The target was an orphan protein, or possibly one domain of it: MSYPKIIIYNEEIEIAHQQSDVDCFLYGISEHEQKNVRVLEESGTYHTLLGKACQPLSADELGVYVKHYLANEGQCCLSKIQQLSPQQAFDLLAIN

The starting antibody Fv, numbered sequentially along each chain: VH: QVQLVESGGVVVQPGGSLRLSCAASGFTFSDSNMHWVRQAPGKGLEWVSLIYEGGTNTHYSDSVKGRFTISRDNSKNSLYLQMNSLRTEDTALYYCAKHNDELPKFTFSLAWGQGTLVTVSS VL: QSVLTQPPSASGTPGQRVTISCSGSSANIGGSYVNWYQHLPGTAPKLLIYSDDERPSGVPDRFSGSKSGTSASLAISGLQSEDEADYYCAARGSGRKHVFGGGTKLTVL

Modelled complex:
Amino acid sequence: MSYPKIIIYNEEIEIAHQQSDVDCFLYGISEHEQKNVRVLEESGTYHTLLGKACQPLSADELGVYVKHYLANEGQCCLSKIQQLSPQQAFDLLAIN
Amino acid sequence: QVQLVESGGVVVQPGGSLRLSCAASGFTFSDSNMHWVRQAPGKGLEWVSLIYEGGTNTHYSDSVKGRFTISRDNSKNSLYLQMNSLRTEDTALYYCAKHNDELPKFTFSLAWGQGTLVTVSS
Amino acid sequence: QSVLTQPPSASGTPGQRVTISCSGSSANIGGSYVNWYQHLPGTAPKLLIYSDDERPSGVPDRFSGSKSGTSASLAISGLQSEDEADYYCAARGSGRKHVFGGGTKLTVL
């Protein structure tokens, strides 16, 4: 129930500050595919939408996904993003 | 009944700026994700931008990223699109759209306004 | 260039069945509900099919949708002259949130 959290699906990533942000991210994702959504908590733990523990992203994967998100938001100077820990991901996304 | 009324479309020169508005009624605007979608003359529909109901998360198509800014004022039931550095390829009918409230929550379906015409020409 | 591929045109005579295809990828149709819109010139687009194969109230049952893998299809049976319109598929896409097909102009001969 705690926010912010990071929502992940199909290499897409987004920070959510409230439940309605999660719902907005899920719009269009079929009910069957929602099982593949991952939630990253500030603690660094990953779980499914139903709260079951799930496979974490590697630091490389998290770095790539956050870089793509920031590029899509029009940020520049992203070449230095290589590998990210969960805490680093929250720090970068919270600024924006 | 849902009503979305776009306004602000005019003729403008390349490099210019323009702000579009969409007045919403007939639904709880603050609970709805809002979109801009455009259609260039003789072309198909192209999604332009999305703003979440909370107002903090925004998304843009690659074709407008860095030049257009979507925003909303929930107290005025209004959606906006600030368009800067306009190009001739931005000429289009611009639609305001919302997710359909009457259908299952995650079914990515839109209800549309009638559009406002933006013409970018010298 | 549209992310989802539709034929640019289709045609049929009254009473015939016409199928309009929509081809995408695992990044969009493969993970997404597919919607179809009917667009008559001078009007707002109208939702025709949602959640791959559901019809909103007021849409005749001669319109049907289907999805298989990364492709979707709209079928119109018992074709009528008022079905002449542009038809667009739509899905959730990676990085863009919402993607459309290029549209299919249906002509009723």

All structures and binding effects were evaluated in silico, and none was measured.

## Candidate 1: heavy-chain Y52L

Tyr52, in CDR-H2, hydrogen-bonded to target Glu14 and rested against Cys24. In a word, the prediction for Y52L was worse, and the starting antibody remained the working design. No reliable pose emerged, so the cause was uncertain, although leucine could not have replaced the bond to Glu14.

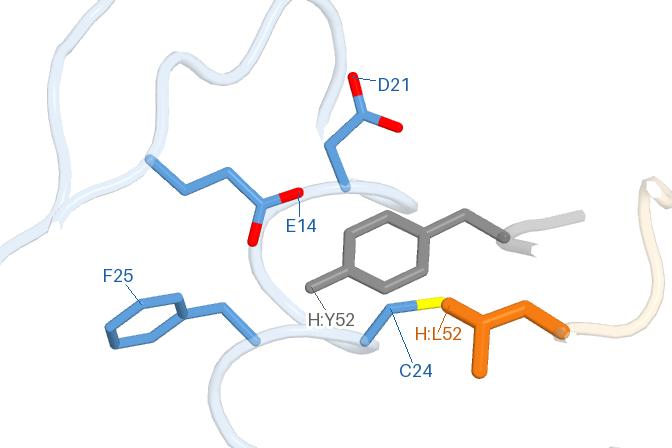
Heavy-chain Y52L near target Glu14, Asp21, Cys24 and Phe25, with the old side chain gray, the new one orange and target residues blue. These views use one predicted model apiece and draw its polar contacts as dashes; a bond that most other predictions lack is treated as absent in the text.

## Candidate 2: light-chain Y33D

Tyr33, in CDR-L1, lay against target Ile29 and Ser30 and hydrogen-bonded to the backbones of Gly28 and Glu31. With Y33D, the antibody was expected to bind more tightly, and the substitution was kept. Asp33 retained only the backbone bond to Gly28 and the Ser30 contact. The ring was evidently dispensable, though the contacts did not explain the gain.

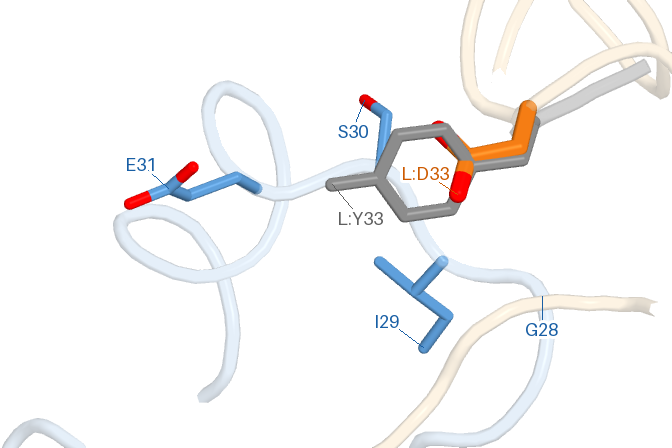
Light-chain Y33D beside target Gly28, Ile29, Ser30 and Glu31.

## Candidate 3: heavy-chain T56R

Thr56, in CDR-H2, only grazed target Asp21. With T56R in place, the modelled antibody engaged the target better than the working design did, and it took over that role. Arg56 packed against target His17, probably helped by its longer reach, and its positive charge may have suited this acidic neighborhood.

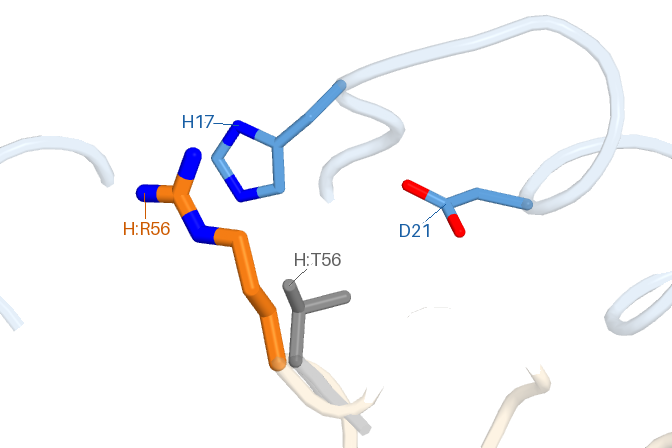
Heavy-chain T56R with target His17 and Asp21.

## Candidate 4: heavy-chain L50Y/light-chain G31S

Leu50, in CDR-H2, had no consistent target contact, while Gly31, in CDR-L1, hydrogen-bonded through its backbone to target Ser30. The computed verdict was worse, and the pair was discarded. Tyr50 found no lasting partner, and Ser31 kept a bond to Ser30 while touching Tyr9. Neither substitution could be singled out.

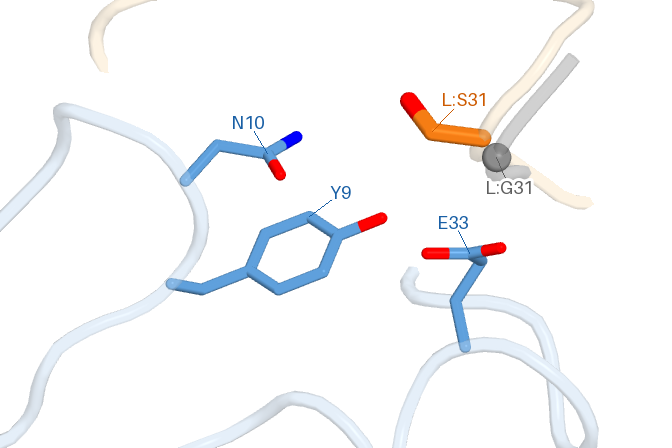
Light-chain G31S near target Tyr9, Asn10 and Glu33.

## Candidate 5: heavy-chain E53A

Glu53, in CDR-H2, touched and hydrogen-bonded to target Ser20. With E53A, tighter binding was predicted, and the substitution joined the working design. Ala53 merely brushed Ser20 and Cys24, while light-chain Gly31 gained a backbone bond to target Tyr9. Removing a negative charge beside the helix bearing Asp21 and Asp23 plausibly outweighed the lost hydrogen bond.

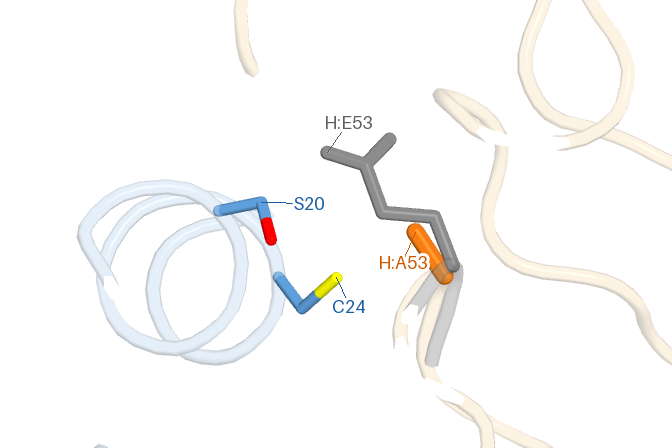
Heavy-chain E53A facing target Ser20 and Cys24.

## Candidate 6: heavy-chain L50Y/N57K

Leu50 still lacked a regular partner. Asn57, also in CDR-H2, lay against target Glu14 and hydrogen-bonded to it and to the Ile15 backbone. With both substitutions, predicted engagement was far worse than in the working design, which stood. The model found no trustworthy pose, leaving crowding by tyrosine and loss of the asparagine's bonds as possible causes.

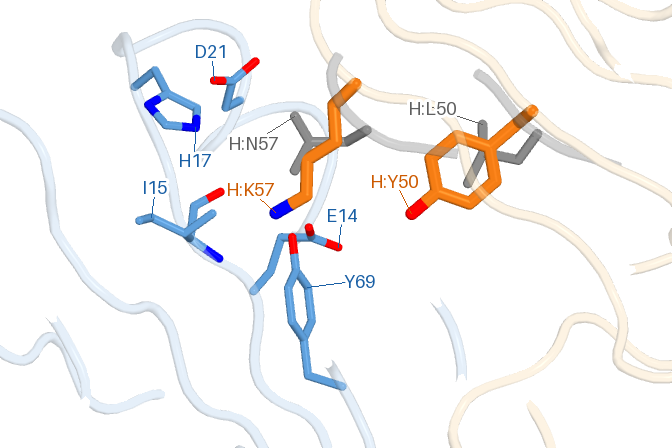
Heavy-chain L50Y/N57K laid onto the earlier design's pose, near target Glu14, Ile15, His17, Asp21 and Tyr69.

## Candidate 7: heavy-chain N57K

Asn57, with its bonds to target Glu14 and Ile15, was now replaced alone. The prediction came out worse, and N57K was not adopted. Lys57 still touched Glu14 but bonded instead to target Tyr69, and heavy-chain His59 also lost its Glu14 bond. The exchange apparently did not pay on its own. The milder decline suggested that Tyr50 had added to the previous candidate's loss.

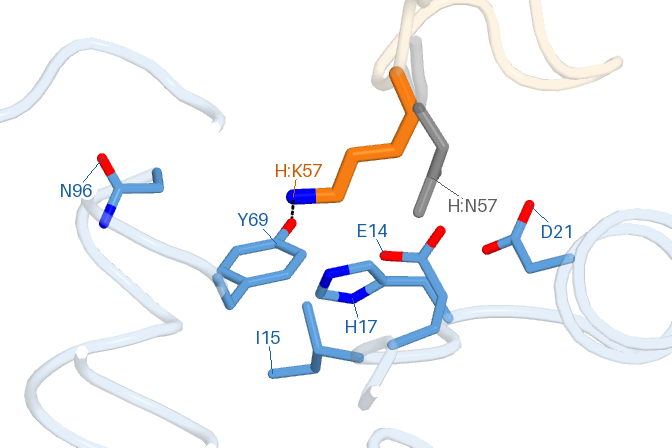
Heavy-chain N57K among target Glu14, Ile15, His17, Asp21 and Tyr69.

## Candidate 8: light-chain G31S

Gly31 made backbone hydrogen bonds to target Tyr9 and Ser30. With G31S, the antibody was expected to bind about as tightly, and glycine stayed. Ser31 only skimmed Tyr9 and Gly28, so those bonds seemed to matter little. This made Tyr50 the likelier liability in candidate 4.

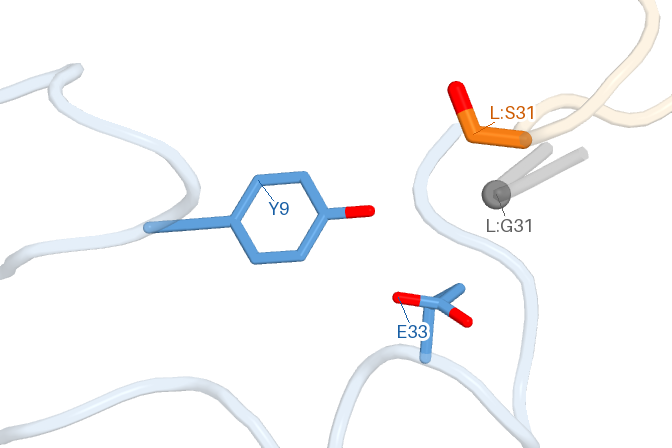
Light-chain G31S near target Tyr9 and Glu33.

## Candidate 9: heavy-chain F106L

Phe106, in CDR-H3, nestled against target Asp23, Leu26 and Tyr27, with a backbone bond to Gly28. With F106L in place, modelled engagement fell below that of the working design, so phenylalanine was retained. Leu106 kept the same partners, but neighboring heavy-chain Lys105 lost its salt bridge to Asp23. The broad aromatic ring probably covered this patch more fully than leucine could.

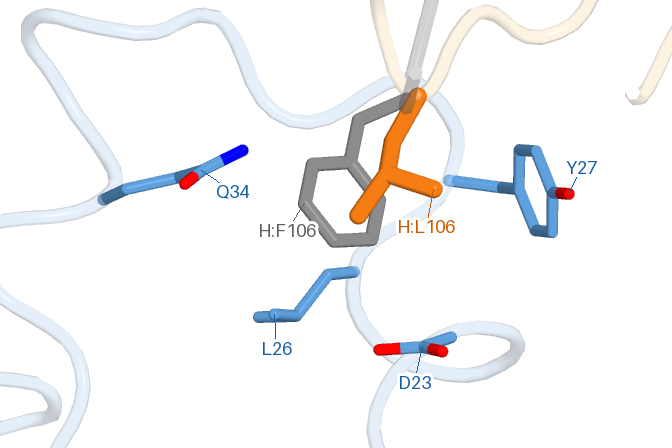
Heavy-chain F106L against target Asp23, Leu26, Tyr27 and Gln34.

## Candidate 10: light-chain G93R

Gly93, in CDR-L3, made only glancing contact with target Glu12. In a word, the predicted effect was neutral, and G93R was left out. Arg93 formed no persistent contact, while light-chain Ser94 met Glu12 and several CDR-L1 hydrogen bonds disappeared. Placing a positive charge near an acid had not been enough to pair them.

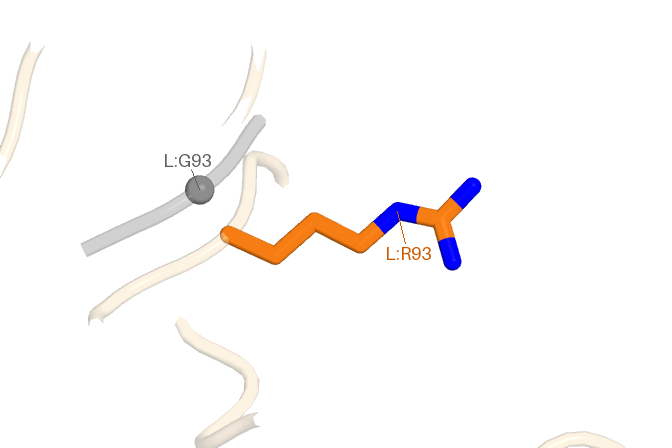
Light-chain G93R, with no target residue close enough to be drawn.

## Candidate 11: heavy-chain R56T

Arg56 rested on target His17, and R56T restored the original threonine. Weaker binding was predicted, and arginine remained. Thr56 scarcely reached His17, supporting the inference that this position benefited from a long side chain.

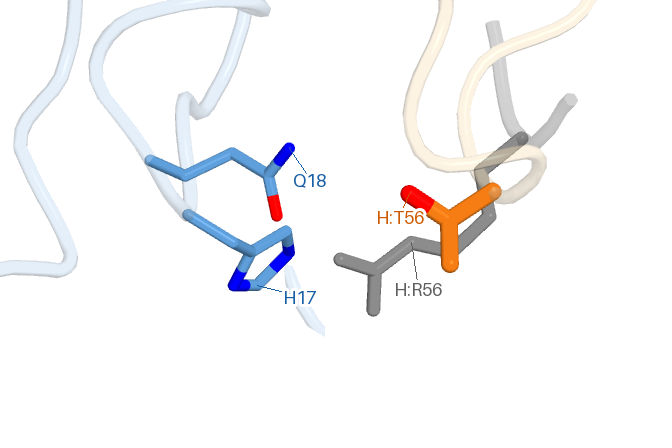
Heavy-chain R56T beside target His17 and Gln18.

## Candidate 12: heavy-chain N57K/light-chain G95L

Asn57 bonded to target Glu14 and Ile15, and Gly95, in CDR-L3, bonded through its backbone to Glu12. With this pair, the target was predicted to be engaged less well, and the working design was unchanged. Lys57 again turned to target Tyr69. Leu95 preserved the Glu12 bond and added contact with Asn72, which apparently could not offset the cost of the lysine.

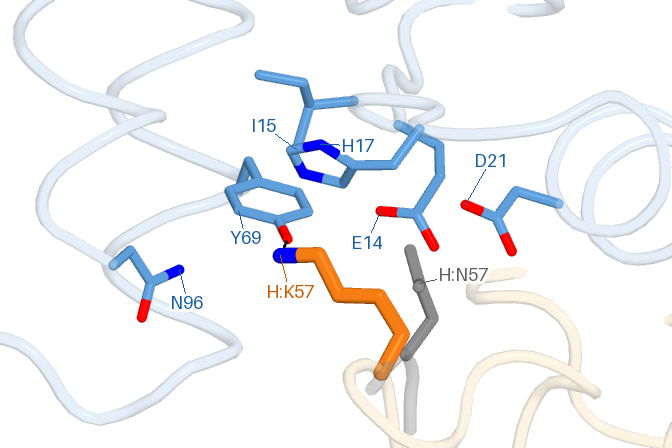
Heavy-chain N57K near target Glu14, Ile15, Asp21 and Tyr69.

## Candidate 13: heavy-chain N57K/light-chain H98L

Asn57 held the same bonds to target Glu14 and Ile15, whereas His98, in CDR-L3, had no stable target contact. The computed verdict was better, and both substitutions were carried forward. Lys57 behaved as in candidate 7, so the difference pointed to H98L. Leu98 bonded through its backbone to target Tyr27, suggesting that its side chain helped indirectly by settling the loop. Heavy-chain Phe106 gained contacts with target Val22 and Gln34, while the Lys105 salt bridge was lost.

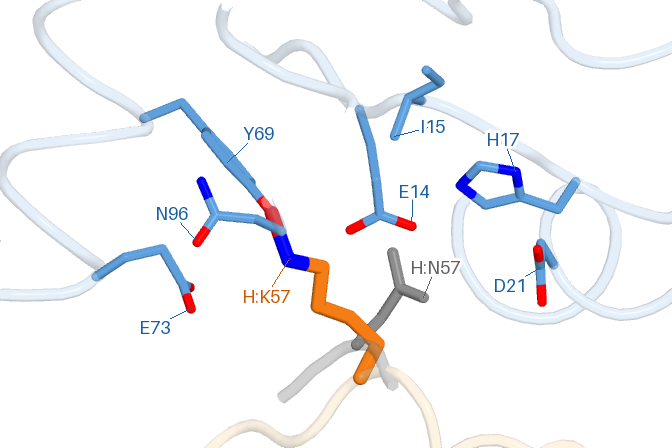
Heavy-chain N57K near target Glu14, Ile15, Tyr69 and Glu73.

## Candidate 14: heavy-chain A53E/light-chain G31S

Ala53 lightly touched target Ser20, and Gly31 bonded through its backbone to Ser30. With these substitutions, the antibody was expected to bind far less tightly, and both were dropped. Glu53 regained its Ser20 bond and Ser31 touched Tyr9, but heavy-chain Phe106 lost contact with target Val22, Gln34 and Leu49. Because G31S had earlier been neutral, the returning negative charge was the stronger suspect, though it was not isolated here.

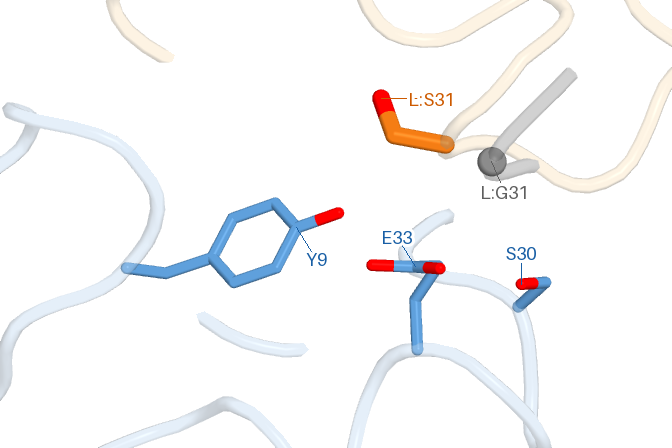
Light-chain G31S with target Tyr9, Ser30 and Glu33.

## Candidate 15: heavy-chain Y52V/light-chain R92L

Tyr52 hydrogen-bonded to target Glu14 and also touched Asp21 and Cys24. Arg92, in CDR-L3, bonded to the backbones of target Phe25 and Tyr27 and lay along Tyr27, Gly28 and Ile29. With both replaced, modelled engagement improved, and this became the working design.

The pose shifted. Val52 settled against Ser20 and Cys24, while Leu92 hardly met the target. Heavy-chain Gly54 gained a backbone bond to Ser20, and Lys57 left Tyr69 for a salt bridge with Glu14 and a bond to the Ile15 backbone. Lys57 may thus have made up for the tyrosine's bond, a role unavailable in candidate 1. Neither substitution could be credited alone.

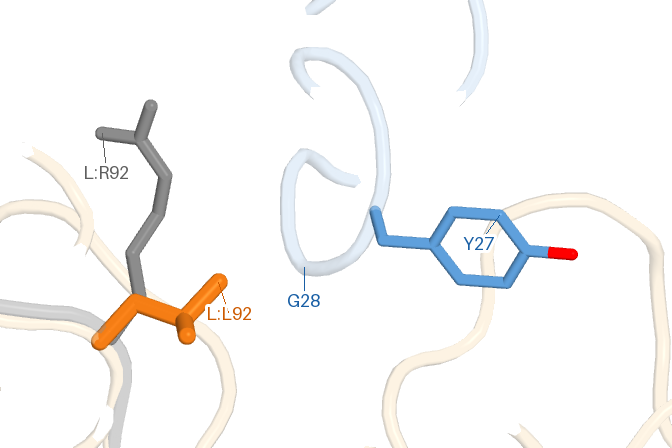
Light-chain R92L near target Tyr27 and Gly28, with the old binder laid onto the new pose.

## What the predictions favored

Candidate 15 was the best overall, with a confidently modelled interface and far better predicted binding than the start. It carried heavy-chain Y52V/E53A/T56R/N57K and light-chain Y33D/R92L/H98L.

Its sequence: VH: QVQLVESGGVVVQPGGSLRLSCAASGFTFSDSNMHWVRQAPGKGLEWVSLIVAGGRKTHYSDSVKGRFTISRDNSKNSLYLQMNSLRTEDTALYYCAKHNDELPKFTFSLAWGQGTLVTVSS VL: QSVLTQPPSASGTPGQRVTISCSGSSANIGGSDVNWYQHLPGTAPKLLIYSDDERPSGVPDRFSGSKSGTSASLAISGLQSEDEADYYCAALGSGRKLVFGGGTKLTVL

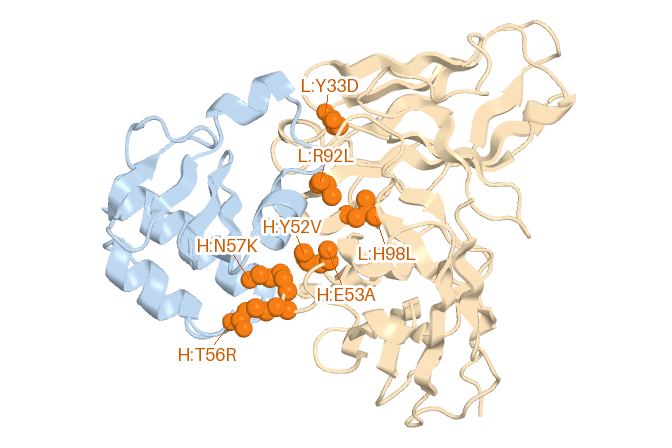
The whole final complex, with the target pale blue, the binder pale orange and side chains that differ from the start as orange spheres.

The predictions favored an aromatic ring at heavy-chain 106 against target Asp23, Leu26 and Tyr27, with heavy-chain His99 and Phe108 also covering Tyr27. Heavy-chain Leu50 and Val52 supplied aliphatic packing on target Cys24, beside a small, uncharged residue at 53. Long, basic side chains suited heavy-chain 56, reaching target His17, and 57, pairing with Glu14, although that lysine was favored only alongside other substitutions.

In the light chain, aspartate was preferred to tyrosine at 33, keeping the backbone bond to target Gly28, and leucine to histidine at 98. Arg96 lay against target Glu12, Phe25 and Ile29 in the final pose, but was never varied.

The predictions argued against glutamate at heavy-chain 53, threonine at 56, leucine at 106 and probably tyrosine at 50, and against removing heavy-chain Tyr52 without a substitute partner for target Glu14.